We began with an 89-residue helical minibinder set against a DUF551 domain-containing protein from Snodgrassella. Every structure and every change in binding here was predicted by computation, and none was measured.

The target: MNDELKDFEQEIYKKIIAGEELSDDELREVIDCFEVDEEVTDKNRWDEDVQTIVRLNDKYYAIDWRRGLTENQDNSFGNQPYEVLKRTKTVTDWVPV

The starting design: GAREIARYIEEIRKMRLSKEKRQKAFVFSVLFEKYMAALEATGGGVSREYREEAIRRMREALQRLLEAAEREGNERLAEIARELIRILQ

Modelled complex:
Amino acid sequence: MNDELKDFEQEIYKKIIAGEELSDDELREVIDCFEVDEEVTDKNRWDEDVQTIVRLNDKYYAIDWRRGLTENQDNSFGNQPYEVLKRTKTVTDWVPV
Amino acid sequence: GAREIARYIEEIRKMRLSKEKRQKAFVFSVLFEKYMAALEATGGGVSREYREEAIRRMREALQRLLEAAEREGNERLAEIARELIRILQ
């Protein structure tokens, strides 16, 4: 990982552990740099609600946000990152031959 | 100049890019902001060694961004990366 990215990761992690709020710009950059998964939880004409999972120092944090679907639609962030745990479950699926 | 570089950074931020390209663009933007902050703090009085190393690192980051853009066929991003490299000669 690039040194600048490592420095940014550590800066963000320290803020989260200290309970300091991240700015909207910081939240967007964290998503851009450290996203490992996402789920669209609602979709509208101009935007969508997304849960993004980011990995910071081998821990996982969820960020719930609203993503604009056009270049003229702003993103909005209502919550700060909160820690989540990775859980794997097995499901059975039946596919045609 | 610095204003032109800032405009390109903002254009890149509006693009829908893969994670790889977003990370490479972020690295360049951080290096540029660090350099501009140093110029402001010193009234333009950074050492020649500092300036040369900062420019080298910025050009290296832009080269990696250009390679990623070319690999994925993003011609506009490739054009921007080439222009930024030229500005930083």

The binder lay with its second helix against a largely acidic surface. Its F26 nestled against target L5, F8, E29 and C33, while its Q23 touched target L5 and C33 and hydrogen-bonded to the latter's backbone. On one side, binder V27 rested on target N2, E4 and L5, and that E4 also met binder L31 and formed a salt bridge with binder R57 from helix 3. On the other, binder R22 paired with target D32, close to the like charge of target R28, and binder K19 hydrogen-bonded to the backbone of target E35.

## Candidate 1

When L31I/R59I went into the binder, predicted affinity fell. Binder L31 had leaned on target E4, while R59 in helix 3 had no lasting partner. Isoleucine branches near the backbone and suits helices less well than leucine, but the complex could not be modelled reliably, so that explanation remained a guess.

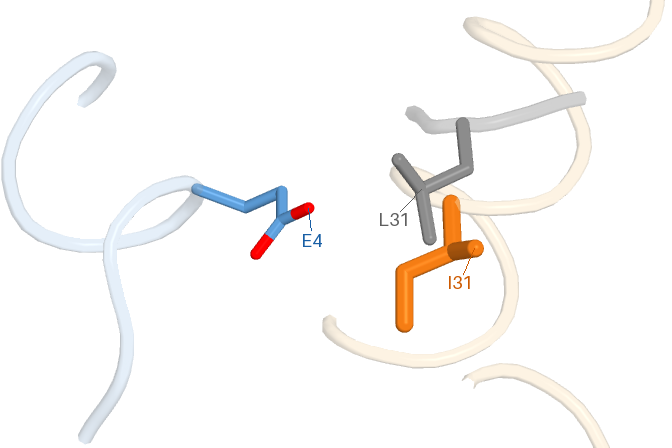
Binder L31I beside target E4, with the old side chain gray, the new one orange and the target blue. Throughout, dashed lines are the polar contacts of just the one model drawn; the text follows the consensus of the predictions, so the two can differ.

## Candidate 2

As a result of R3A/L31I/V46L, computed affinity decreased. Of these binder positions, only 31 had steadily touched the target. The recurring isoleucine was a suspect, though it was not isolated and the binder's placement was uncertain.

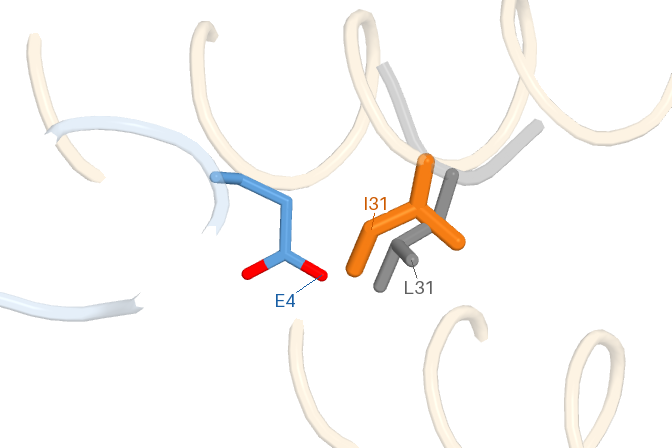
Binder L31I with target E4.

## Candidate 3

Incorporating F26M/V27T reduced predicted affinity. The binder's central aromatic ring became a flexible chain, and its neighbour became polar. No dependable arrangement emerged, but either change could have weakened the hydrophobic packing around target L5.

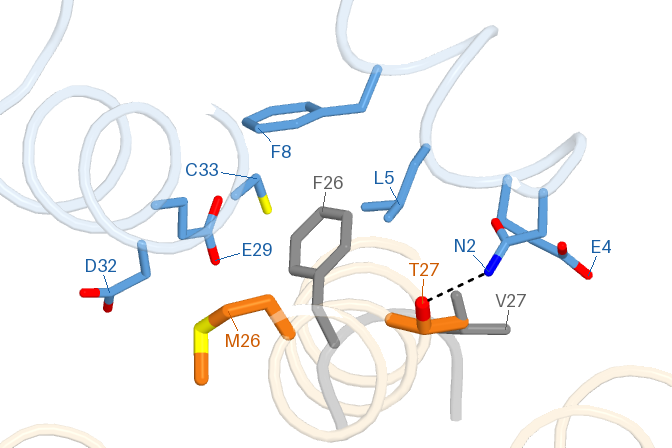
Binder F26M/V27T among target N2, E4, L5, F8, E29 and C33.

## Candidate 4

For F26W/R57Q, the predicted outcome was a loss of binding. Tryptophan may have crowded the site by target L5 and F8, and glutamine lacked the charge that had paired with target E4. The model was too uncertain to separate these possibilities.

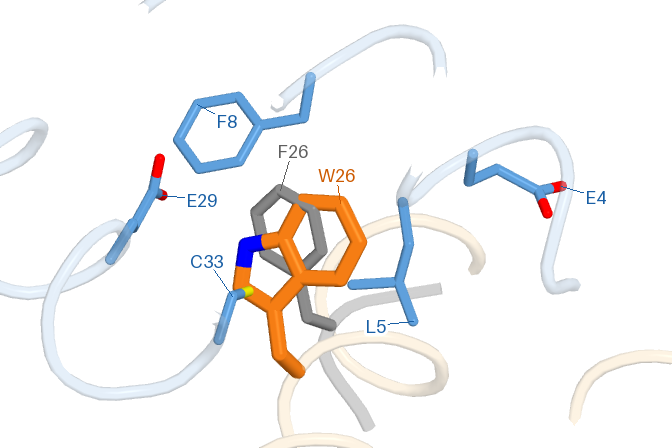
Binder F26W with target L5, F8, E29 and C33.

## Candidate 5

With E11I/L31I/A37R in the binder, modelled affinity dropped. Binder positions 11 and 37 had made no regular contact, so suspicion again fell on the leucine lost beside target E4, without a trustworthy structure to support it.

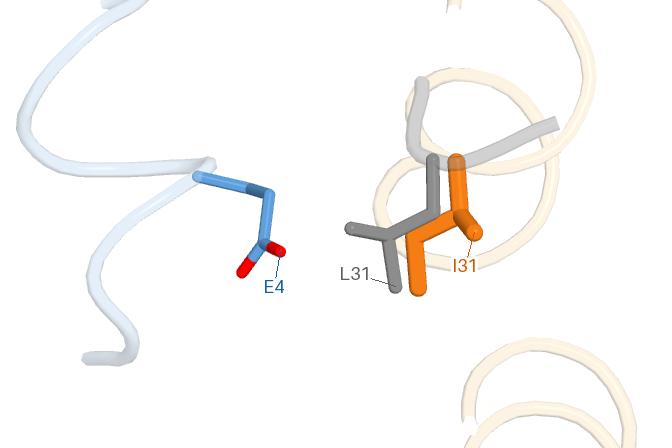
Binder L31I next to target E4.

## Candidate 6

Following V27L/V30K, expected affinity decreased. Binder V27 had fitted against target N2, E4 and L5, whereas V30 had only grazed that E4. Lysine might suit an acidic neighbour and leucine might be too bulky, but the binding geometry was unresolved.

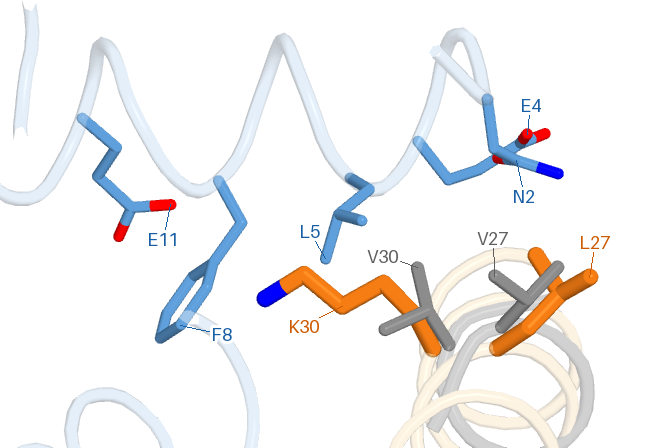
Binder V27L/V30K with target N2, E4, L5, F8 and E11.

## Candidate 7

Introducing K19M/V30F/L31G lowered predicted affinity. This replaced the binder lysine bonded to target E35, added a ring near target E4 and removed the leucine lying against it. Glycine may also have loosened the helix, though the new contacts could not be established.

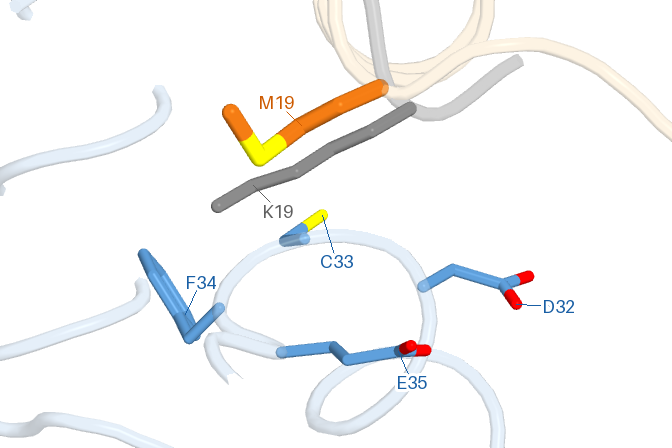
Binder K19M, laid onto the earlier design's pose, near target D32 through E35.

## Candidate 8

The computed outcome of Q23M/R64M was weaker binding. Binder R64 had no regular partner, but Q23 had hydrogen-bonded to the backbone of target C33. Methionine's side chain cannot donate that bond, a plausible cost in a complex that remained poorly defined.

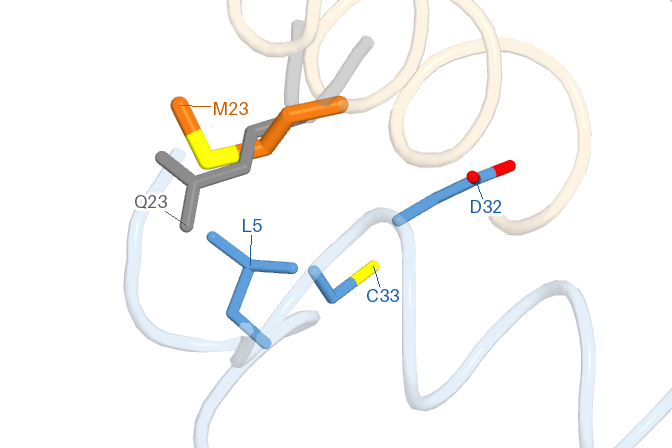
Binder Q23M with target L5, D32 and C33.

## Candidate 9

When A6E/R7Y/L39A was put in, predicted affinity fell. These binder positions in helices 1 and 2 had not consistently touched the target, and the candidate could not be placed reliably. The contacts offered no explanation.

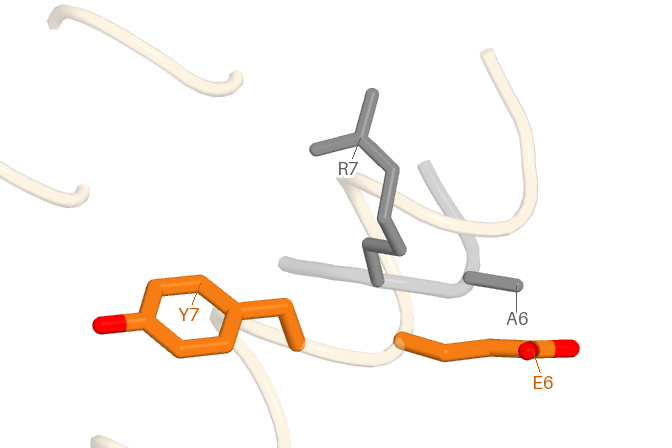
Binder A6E/R7Y, with no target residue close enough to draw.

## Candidate 10

As a result of R22W/L31D, modelled affinity decreased. Tryptophan could not keep the salt bridge to target D32, and aspartate put negative charge where leucine had met target E4. Both seemed ill suited to an acidic surface, although no clear pose emerged.

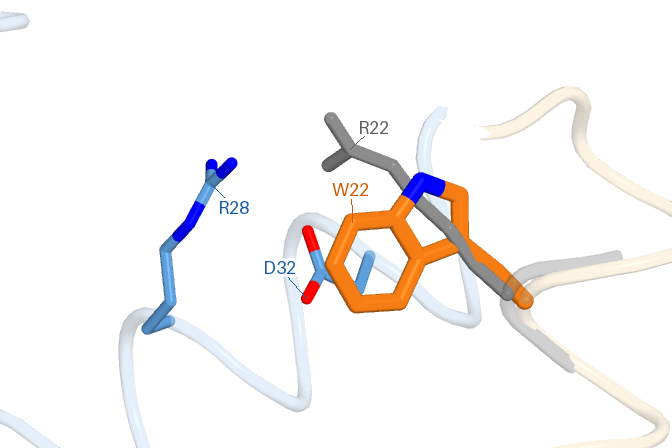
Binder R22W, overlaid on the earlier design's pose, beside target R28 and D32.

## Candidate 11

Incorporating V30R/A68V boosted predicted affinity greatly. Where valine had only brushed target E4, binder R30 formed salt bridges with target E4, D7 and E11 and lay against F8. Binder K34 also gained a salt bridge to target E4, although binder E33 came near the like charge of target E29.

Binder position 68 stayed out of contact, so arginine was the likelier contributor. Its long stem and broad charged tip could serve an aromatic ring and clustered acids together, perhaps better than the lysine tried alongside V27L. This became the best design so far.

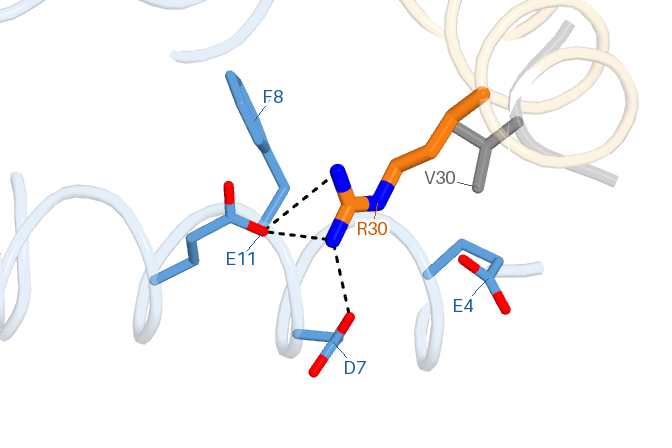
Binder V30R with target E4, D7, F8 and E11.

## Candidate 12

For K19L/S29A/E40R, the predicted outcome was an improvement in binding. Binder position 19 traded its hydrogen bond to target E35 for packing against target C33, possibly extending the hydrophobic patch. The other substitutions made no lasting contact, and all three were carried forward.

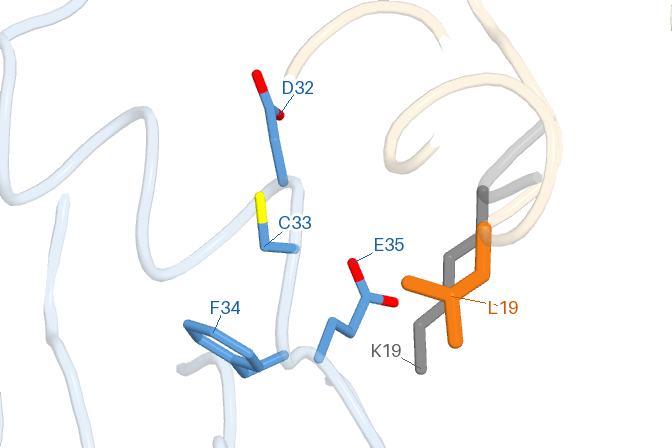
Binder K19L near target D32, C33, F34 and E35.

## Candidate 13

When A25N/R30V/E67D went in, computed affinity fell sharply. Binder positions 25 and 67 had no steady partners, but R30 had engaged target E4, E11 and F8. Its removal probably mattered most, though the resulting structure was unreliable.

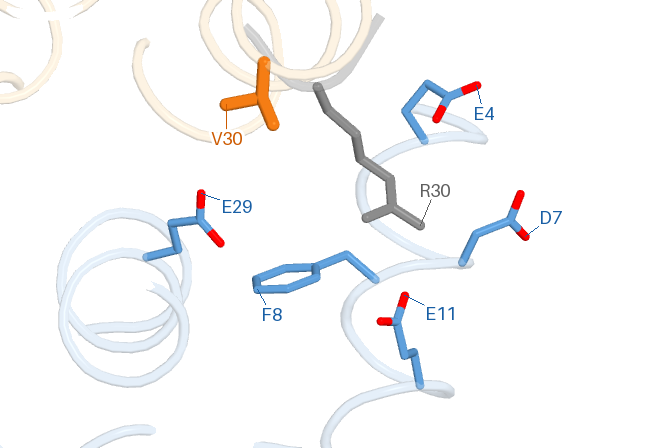
Binder R30V, laid onto the earlier design's pose, with target E4, D7, F8 and E11.

## Candidate 14

As a result of L19K/R30V, predicted affinity decreased steeply. Binder K19 regained the backbone of target E35 in place of packing on C33, while binder V30 merely rested on target E4. The arginine's salt bridges vanished, and binder V27 and K34 lost their hold on that E4, suggesting that R30 had also supported its neighbours.

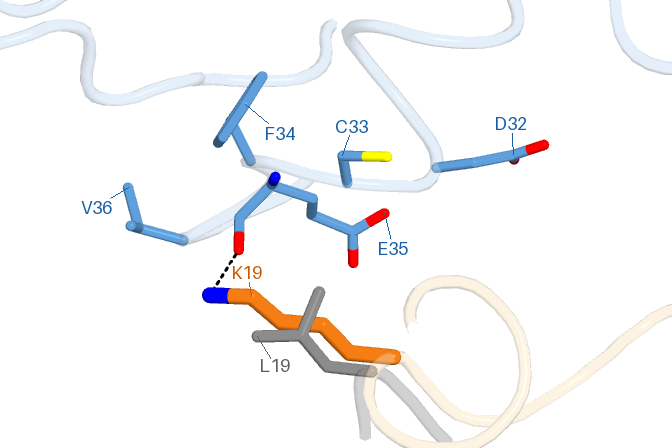
Binder L19K beside target D32 through V36.

## Candidate 15

Adding K24H/A38E raised modelled affinity. Neither position in the binder's second helix touched the target consistently before or after, so the contacts did not explain the gain. Both substitutions joined the best design so far.

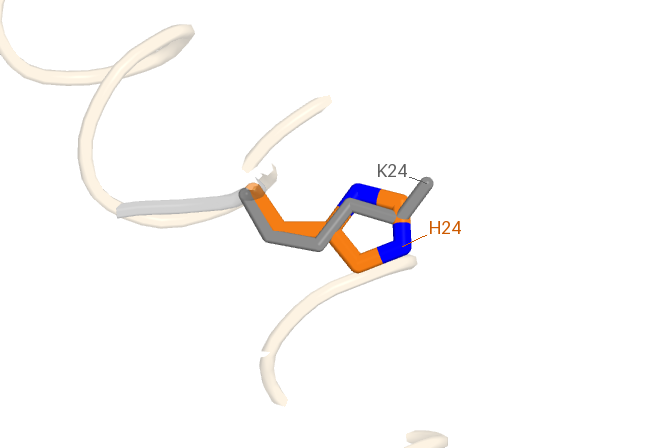
Binder K24H, with no target residue near enough to show.

## Candidate 16

The outcome of R7E/M15Q was essentially no change in predicted binding. These binder positions, in helix 1 and the following loop, remained without regular target partners. The substitutions were not kept.

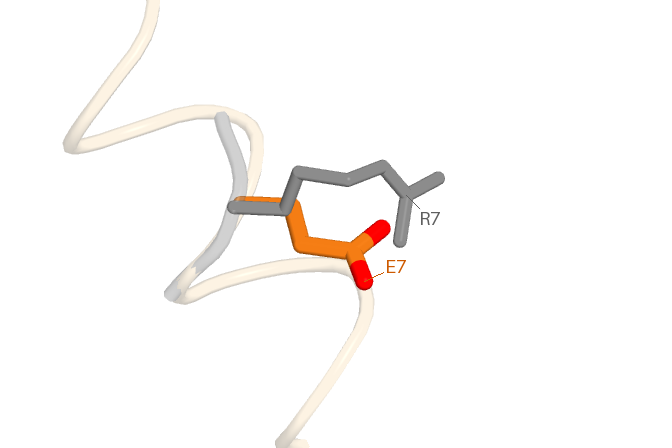
Binder R7E, with no target residue within drawing distance.

## Candidate 17

With R16W/R30N in the binder, expected affinity fell a long way. Replacing binder R16 in the loop removed a like charge near target R67, but asparagine at 30 lacked the reach and charge to bridge target E4 and E11. That loss presumably dominated, although the new arrangement was uncertain.

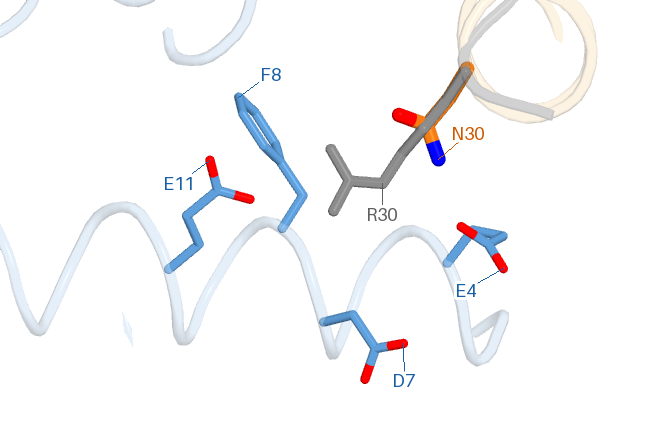
Binder R30N, overlaid on the earlier design's pose, with target E4, D7, F8 and E11.

## Candidate 18

Following R13E/R57G, computed affinity decreased greatly. In the best design so far, R13 in helix 1 formed a salt bridge with target E29, while binder R57 only skimmed target E4. Both contacts disappeared, as did binder V27's packing on target L5. The charge reversal was a likely cause, though glycine could also have destabilized helix 3.

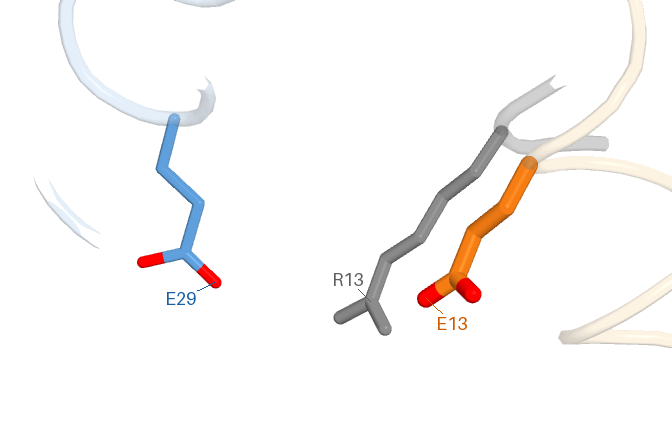
Binder R13E with target E29.

## Candidate 19

Incorporating R30P/K34L reduced predicted affinity severely. The binder lost the charges that had paired with target E4 and, from position 30, with target E11. Proline may also have disrupted helix 2, but there was no reliable structure to show it.

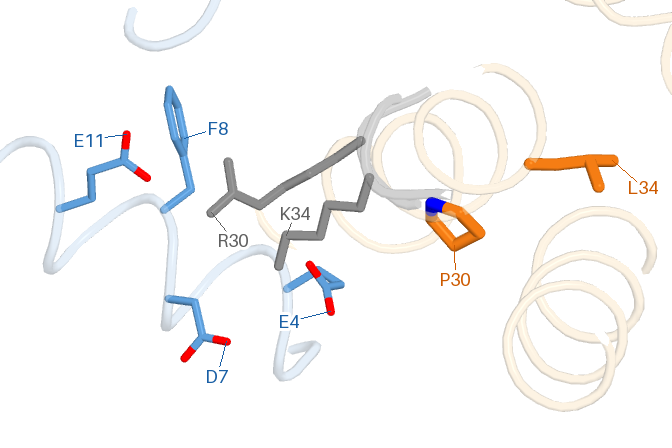
Binder R30P/K34L, laid onto the earlier design's pose, with target E4, D7, F8 and E11.

## What the predictions favored

The best design overall was candidate 15, carrying K19L/K24H/S29A/V30R/A38E/E40R/A68V and predicted to bind far better than the start, with a confidently modelled interface.

Its sequence: GAREIARYIEEIRKMRLSLEKRQHAFVFARLFEKYMAELRATGGGVSREYREEAIRRMREALQRLLEVAEREGNERLAEIARELIRILQ

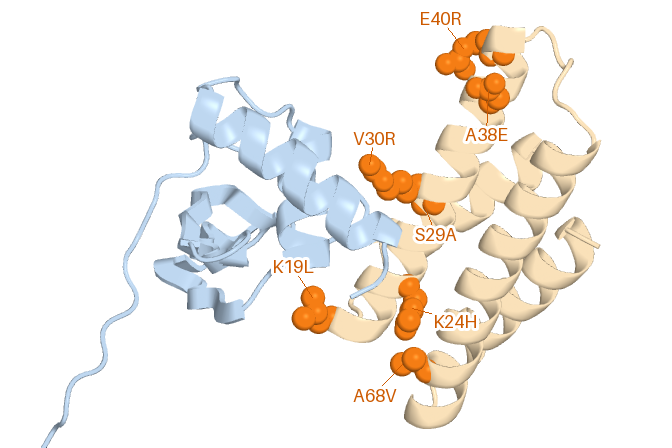
The whole final complex, with the target pale blue, the binder pale orange and side chains that differ from the start as orange spheres.

The predictions favored a helix with a snug, mostly hydrophobic centre: binder F26 against target L5, F8 and C33, with compact V27 beside it, Q23 supplying a hydrogen bond to the target backbone, and leucines at binder positions 19 and 31. Around that centre they favored long, positive side chains facing the target's acids. The strongest case was binder R30, reaching target E4 and E11 across F8. It was supported by binder K34 at target E4, binder R13 at target E29, and binder R22 at target D32 and E35.

They disfavored candidates that removed or reversed those charges, reshaped binder positions 23, 26, 27 or 31, or put glycine or proline into the contacting helices. Because substitutions always came in groups, each preference at a single position remained an inference.